Side-chain swaps in a nanobody against an ASCH domain-containing protein

The target was an ASCH domain-containing protein from Micrococcales.

Target sequence: MRVITIRQPWAWAIIYSGKDVENRSRNIAGDYRGPVAIHAGLVGASPTDSAWLNAPLTDGPMRHADRLSVRGQIIGVVDLVGTHHWSDCLDGAFGCSPWALSDCWHIALANPRPIDPIPYKGALGLTTIADPVVLGRLRATL

Starting nanobody, numbered sequentially along the chain: DVQLQESGGGLVQAGGSLRLSCAASGSLLDALIVGWWRQAPGKEREFVARIEYNGTTTLADSVKGRFTISIDSAENTLALQMNRLKPEDTAVYYCFAIYVVVYWGQGTQVTVSS

Here is the predicted structure of the unmutated complex.
Amino acid sequence: MRVITIRQPWAWAIIYSGKDVENRSRNIAGDYRGPVAIHAGLVGASPTDSAWLNAPLTDGPMRHADRLSVRGQIIGVVDLVGTHHWSDCLDGAFGCSPWALSDCWHIALANPRPIDPIPYKGALGLTTIADPVVLGRLRATL
Amino acid sequence: DVQLQESGGGLVQAGGSLRLSCAASGSLLDALIVGWWRQAPGKEREFVARIEYNGTTTLADSVKGRFTISIDSAENTLALQMNRLKPEDTAVYYCFAIYVVVYWGQGTQVTVSS
């Protein structure tokens, strides 16, 4: 099982809000395709960490709003299904996702599955989970 | 919820201009992405223009040089200036904004007669 560390609220948005692209300056996935644990990092997205949390949400993902503040924990699992650079996406004019940003790699994500949060020490890039207790808890959820 | 309301659509002759406006109940400057998509009858929704949080502006190739996108921060409105309109620009135009969740407007009809 691979794991990626993502700053809140984007980790939450991937699991609960339909965010199906992770934007990165490098293709950190290379040729990897398959399950990836989503780890909410200790540091949130600065400087807009809270501005968009003030938008009222009446239905859908706001029933999980208590999960927005989770940090330092794995919060769900996705399937990594593809990667492409933004320059290849422009032929389709952001056809991959409304969440995609300019001038970066788009890591396509599917099938989000929330879990009860698991404490985890994050790392840069796409890494392998070695802790058998963490792996056991993740496999029990999948 | 952030509510988005488009205005400024209508009927215009080819070669003419229209200015679309999108009023938002939440601050557009706080959004990750704001922009416009359109959908012609019987076709899939297509990207038109967007502004990212860092000010980066992108327009679809089909509208480059003819359309301009901007935010009026004083009025908290997103605008799409459409010049040299063509019959192929006929569509329902949708405003969108992304915060933690994606919000869409109801759409405004633009019809370009030959």
């Amino acid at each position: 099982m691979r794991v990626i560390t993502i700053r809140q609220p984007w980790a939450w948005a991937i699991i609960y809000s339909g965010k199906d692209v992770e934007n990165r300056s490098r293709n950190i996935a290379g040729d990897y395709r398959g399950p990836v644990a989503i780890h909410a990092g200790l540091v949130g997205a600065s400087p807009t960490d809270s501005a968009w949390l003030n938008a009222p949400l009446t239905d859908g993902p706001m029933r999980h709003a208590d999960r927005l503040s989770v940090r330092g924990q794995i919060i769900g699992v996705v399937d990594l299904v593809g990667t492409h650079h933004w320059s290849d996406c422009l032929d389709g004019a952001f056809g991959c996702s409304p969440w995609a940003l300019s001038d970066c790699w788009h890591i396509a994500l599917a099938n989000p599955r929330p879990i009860d949060p698991i404490p985890y020490k994050g790392a840069l890039g796409l890494t392998t989970i070695a802790d058998p207790v963490v792996l056991g808890r993740l496999r029990a959820t999948l | 919820d952030v509510q988005l309301q488009e205005s400024g659509g209508g009927l215009v002759q080819a070669g003419g201009s229209l200015r679309l406006s999108c009023a938002a109940s939440g601050s557009l400057l706080d959004a990750l992405i704001v922009g416009w998509w359109r959908q012609a009858p019987g076709k899939e929704r297509e990207f038109v223009a967007r502004i990212e949080y860092n000010g980066t502006t992108t327009l679809a190739d089909s509208v480059k040089g003819r359309f301009t996108i901007s935010i009026d921060s004083a009025e908290n409105t997103l605008a799409l200036q459409m010049n040299r309109l063509k019959p192929e620009d006929t569509a329902v135009y949708y405003c969108f904004a992304i915060y933690v969740v994606v919000y869409w407007g109801q759409g405004t009809q633009v019809t370009v007669s030959s």

All structures and binding outcomes here were predicted computationally, and none was measured.

The first design, R50→E with V102→I in the binder, was likely a far poorer binder than the parent sequence (the best so far, here the starting nanobody). R50, in CDR2, had packed against target F94 and hydrogen-bonded to the backbone of target A100, while V102, in CDR3, had rested on target W99. The variant could not be placed reliably. Glutamate reverses the charge and cannot donate that hydrogen bond, a plausible cause.

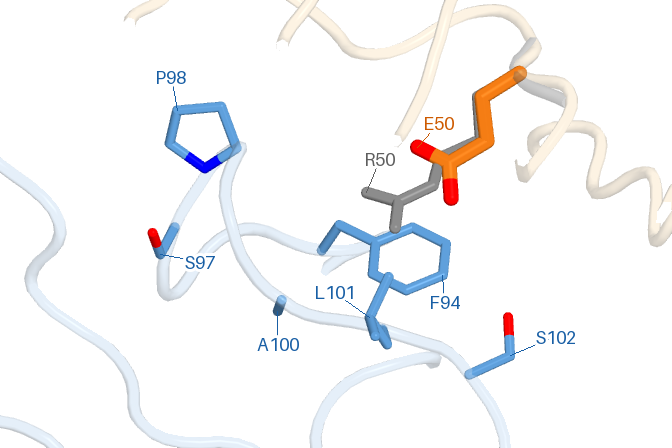
R50→E on the parent's pose near target F94 and A100, with the old side chain gray, the new one orange and target residues blue. Here and below, any dashes link polar atoms that lie close in one sampled model; only those that persist from model to model count as bonds in the text.

Carrying Y53→P and T58→I in CDR2, the complex was predicted to be about as stable as the parent's. Y53 had only grazed target L101, and proline made no lasting contact. Isoleucine kept threonine's packing on target F94 and added target S102. Elsewhere, binder V2 met target P56 and binder R50 bonded to the backbone of target P98. These contacts brought no clear gain, and the parent was kept.

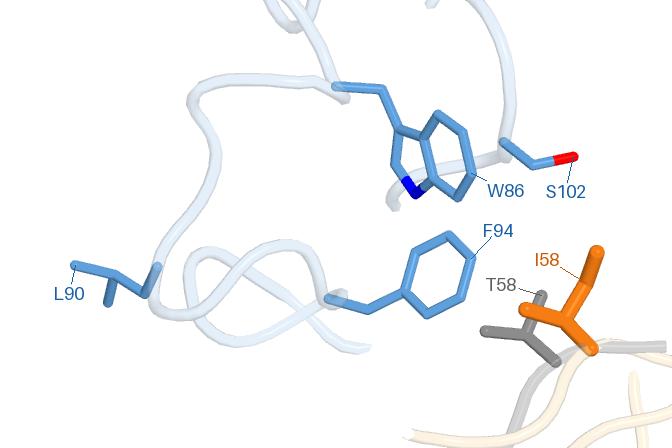
T58→I beside target F94 and S102.

Between the parent sequence and a design with I98→W and V102→I, the better predicted binder was the parent, by far. Both CDR3 residues had packed on target W99, and I98 also on target P98. No dependable pose emerged. Larger side chains may have crowded this patch, although neither swap was tested alone.

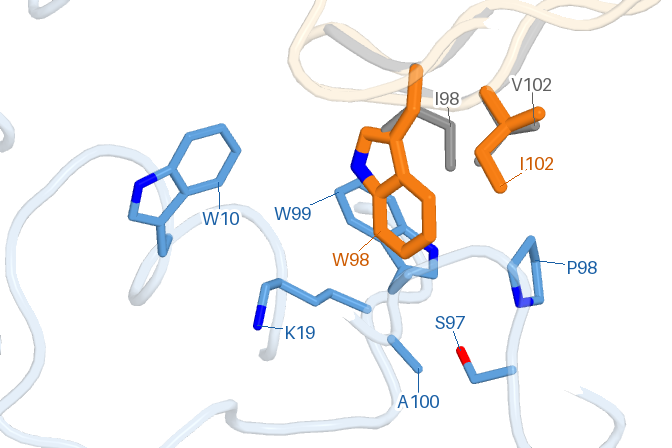
I98→W and V102→I on the parent's pose, near target P98 and W99.

Introducing R50→S alone gave much looser predicted binding, with no well-defined complex. Serine is probably too short either to cover target F94 or to reach the backbone of target A100. Removing the arginine was thus sufficient for the loss, even without a negative charge in its place.

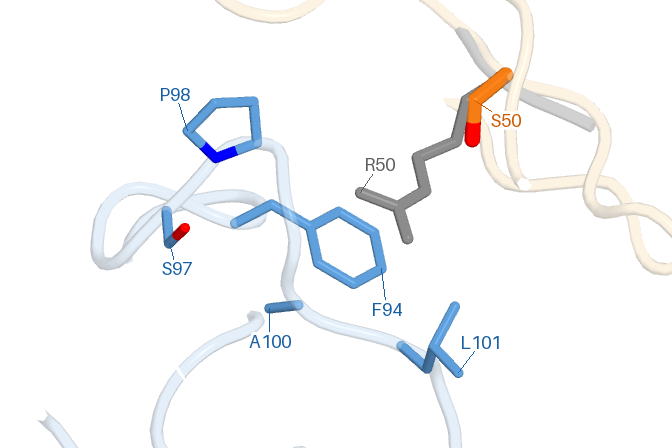
R50→S on the parent's pose, near target F94 and A100.

For the design with R50→D and V101→Y, computed binding strength was far lower than for the parent sequence. V101, in CDR3, had only brushed target S17 and W99. The variant had no reliable placement, but the loss of R50's packing and hydrogen bond could explain that by itself, leaving the tyrosine's effect unknown.

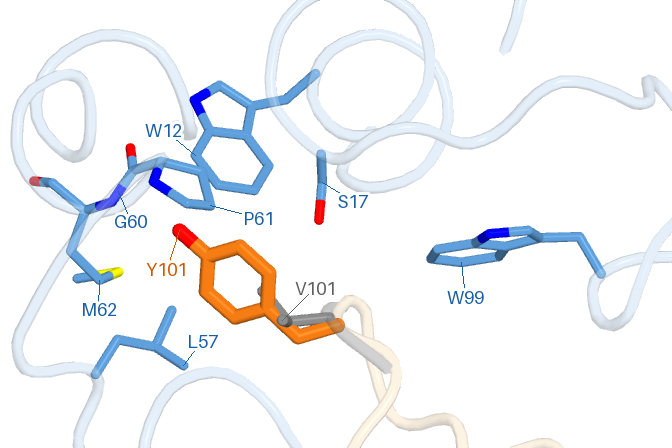
V101→Y on the parent's pose, near target W12, S17 and W99.

The combined effect of Y53→V, I98→R and Y99→R on predicted affinity was beneficial. Valine at 53 made no lasting contact. In CDR3, R98 kept isoleucine's packing on target W99, gave up target P98 and added a hydrogen bond to the W99 backbone. R99 packed on target W52, which tyrosine had merely skimmed. Arginine may suit these sites because it can lie along an aromatic ring while its tip remains free to donate hydrogen bonds.

The pose also shifted. In the binder's framework, W37 gained target G95 and S97, and the F47 backbone bonded to target D91. Binder D30 lost target A51, and binder I33 and E52 stopped packing on target L101. No single swap could be credited, and the design became the parent sequence.

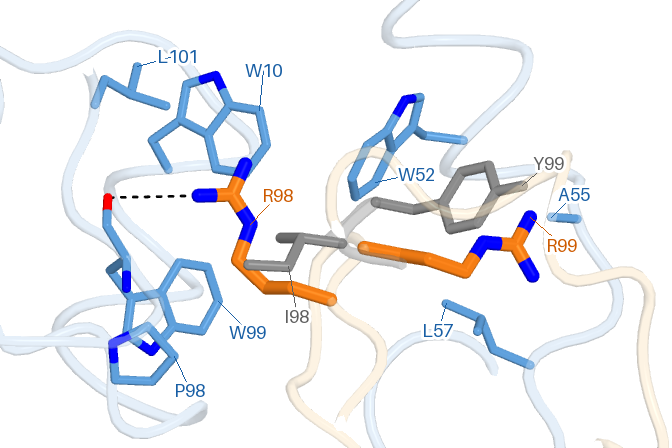
Y99→R and I98→R beside target W52, P98 and W99.

The swaps L32→Y, F96→L and V101→R likely made a far poorer binder than the parent. L32, in CDR1, had packed on target W10, while F96 and V101, in CDR3, had packed on target P98 and W12, respectively. No trustworthy pose was found. Losing an aromatic ring against proline or bringing a charge into a nonpolar contact could each have been costly.

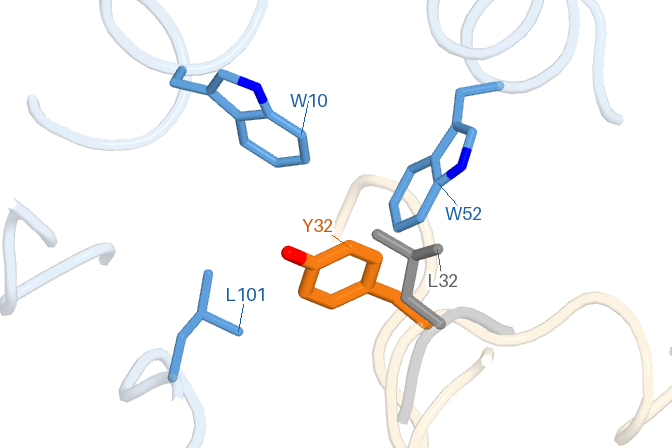
L32→Y on the parent's pose, near target W10, W52 and L101.

With L32→M and V100→T, the modelled complex appeared far less stable than the parent's and had no convincing pose. L32 had touched target W10. V100, in CDR3, had sat among target P9, W12 and W52, with its backbone bonded to target S17. Threonine resembles valine in shape but would put a hydroxyl among these rings, a possible penalty that could not be separated from methionine's effect.

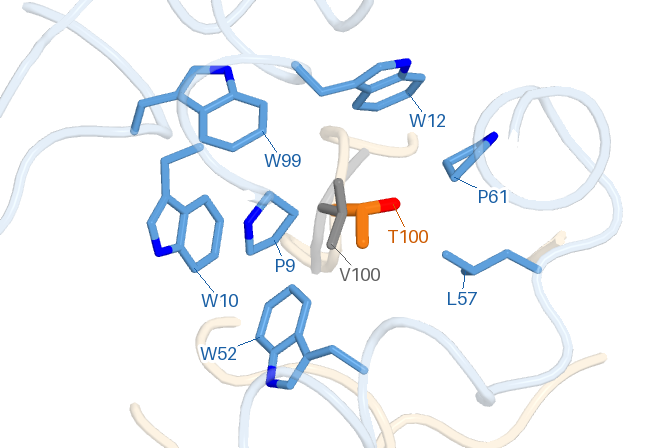
V100→T on the parent's pose, near target P9, W12 and W52.

Of the parent sequence and a design carrying I33→W, R50→I and F96→W, the parent was expected to bind much better. I33, in CDR1, had lain at the fringe of target P98, A100 and L101, and F96 had packed on that same proline. The variant's position was uncertain. The tryptophans may have been too bulky, but isoleucine also removed R50's hydrogen bond to target A100.

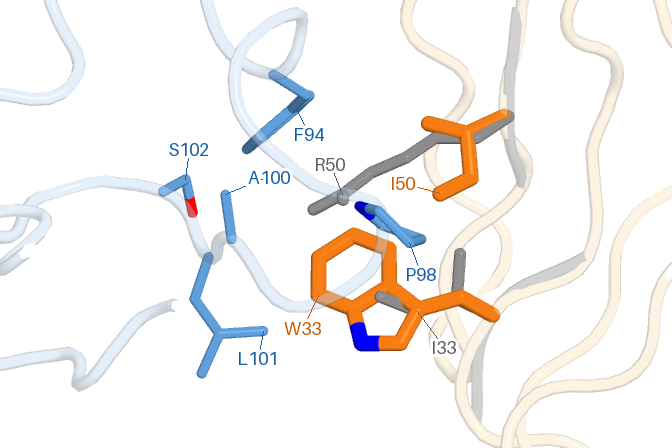
R50→I and I33→W on the parent's pose, near target F94, P98 and A100.

Introducing V100→L alone led to tighter predicted binding. Leucine kept the packing on target P9 and the backbone bond to target S17, and exchanged target W12 and W52 for W10 and P61. Binder R99 gained a hydrogen bond to the backbone of target A55. The longer nonpolar side chain probably filled the site better, despite the loss of binder L32's contact with target W10, binder V101's with target W12 and binder R98's bond to target W99. This design became the parent sequence.

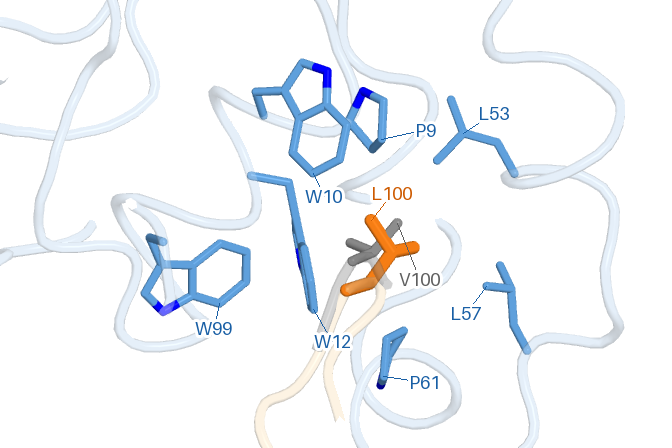
V100→L among target P9, W10, W12 and P61.

With R50→S, L100→G and V101→A, modelled binding strength was far below the parent's, and no reliable pose remained. Glycine removed the side chain that had packed on target P9, W10 and P61, while alanine replaced a valine with only glancing contacts. R50→S had already been damaging alone, so the cost of the CDR3 swaps could not be judged.

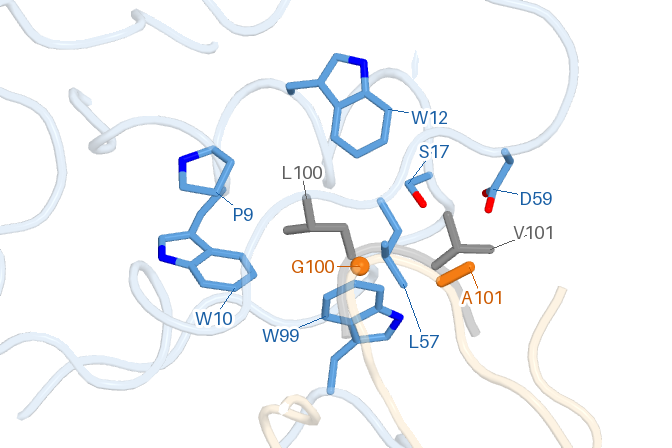
L100→G and V101→A near target P9, W10 and S17.

The effect of Y103→D on expected affinity was detrimental. This CDR3 tyrosine had both packed against and hydrogen-bonded to target D59. Aspartate made no lasting contact, probably because it is short and shares D59's negative charge. Binder R99 also lost its packing on target W52 and its bond to target A55. The parent was retained.

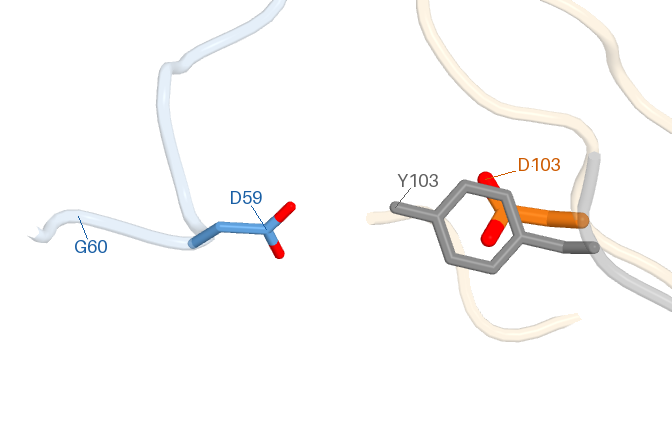
Y103→D beside target D59 and G60.

The design with A31→F and R98→M was likely a poorer binder than the parent sequence. The backbone of A31, in CDR1, had hydrogen-bonded to target W52, whereas F31 had no persistent contact. Methionine still packed on target W99, but binder R99 lost its bond to target A55. New packing by binder L32 on target W10 and W52, and by binder L100 on target W12, apparently did not offset the lost hydrogen bonds.

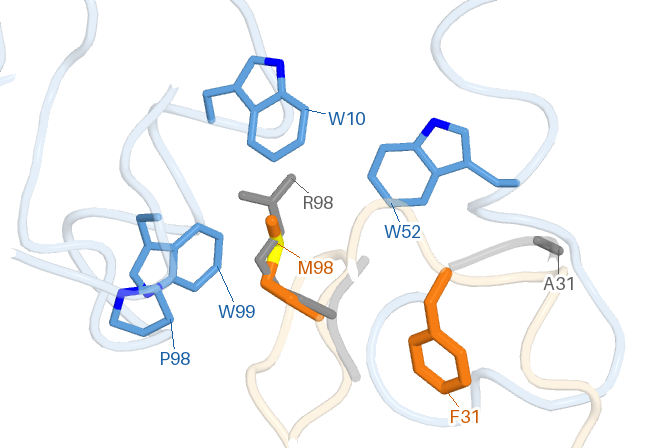
R98→M and A31→F near target W52, P98 and W99.

Carrying L29→S and L32→Y in CDR1, the predicted complex appeared more stable than the parent's. Position 29 had no lasting target contact before or after, and tyrosine gave up L32's faint touch on target W52, so the contacts did not explain the gain. The design became the parent sequence. L32→Y had earlier accompanied a large loss, but with different partner swaps and a different parent.

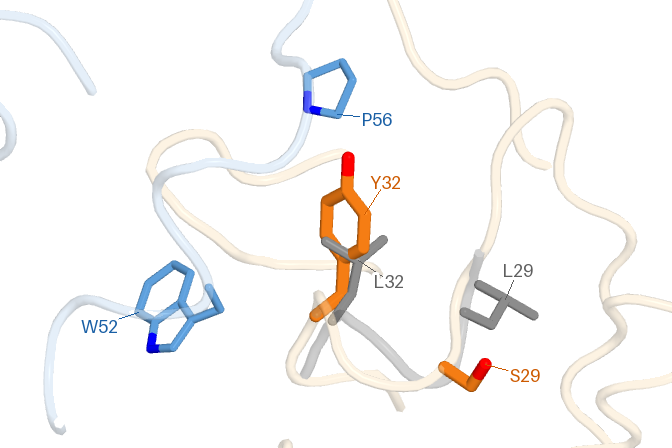
L32→Y and L29→S, with target W52 and P56.

Between the parent sequence and the V102→D design, the parent was by far the better predicted binder. Valine had packed on target P98 and W99, whereas aspartate made no stable contact and the nanobody adopted a different pose. A carboxylate was probably a poor match for this nonpolar surface.

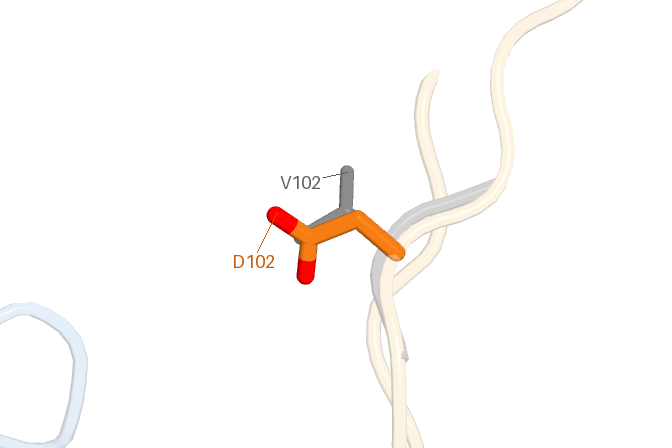
V102→D with the parent laid onto the variant's pose, where no target residue is close enough to be drawn.

The best design overall carried L29→S, L32→Y, Y53→V, I98→R, Y99→R and V100→L. It was predicted to bind far better than the starting nanobody, with a confidently modelled interface.

Final sequence: DVQLQESGGGLVQAGGSLRLSCAASGSLSDAYIVGWWRQAPGKEREFVARIEVNGTTTLADSVKGRFTISIDSAENTLALQMNRLKPEDTAVYYCFARRLVVYWGQGTQVTVSS

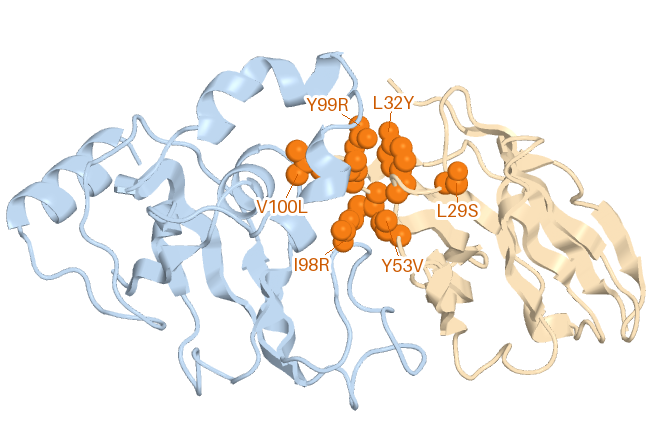
The final complex, with the target pale blue, the binder pale orange and the side chains that differ from the start as orange spheres.

The predictions favored an interface carried by CDR3, CDR2 and the adjoining framework. The clearest preferences were for arginine at binder position 50, against target F94 and the A100 backbone, and for leucine over valine at 100, finally seated among target P9, W10, W12 and L53. They also favored, over aspartate, a small nonpolar valine at 102 against target P98 and W99, and tyrosine at 103, although its contact with target D59 was not a steady part of the final interface.

Arginines at binder positions 98 and 99 were favored as part of a group. In the final model they packed on target W99 and W52, respectively, and bonded to the target backbone at P98, A55 and P56. Binder W37, F47, T58 and F96 lined the target loop from D91 to P98, while binder V101 met target P61. Binder E46 lay near the like-charged target D91, but was never varied.

The predictions argued against replacing binder R50 and against acidic residues at 102 or 103. More tentatively, because these swaps came with others, they disfavored tryptophan at 98, a polar or absent side chain at 100, and changes to F96.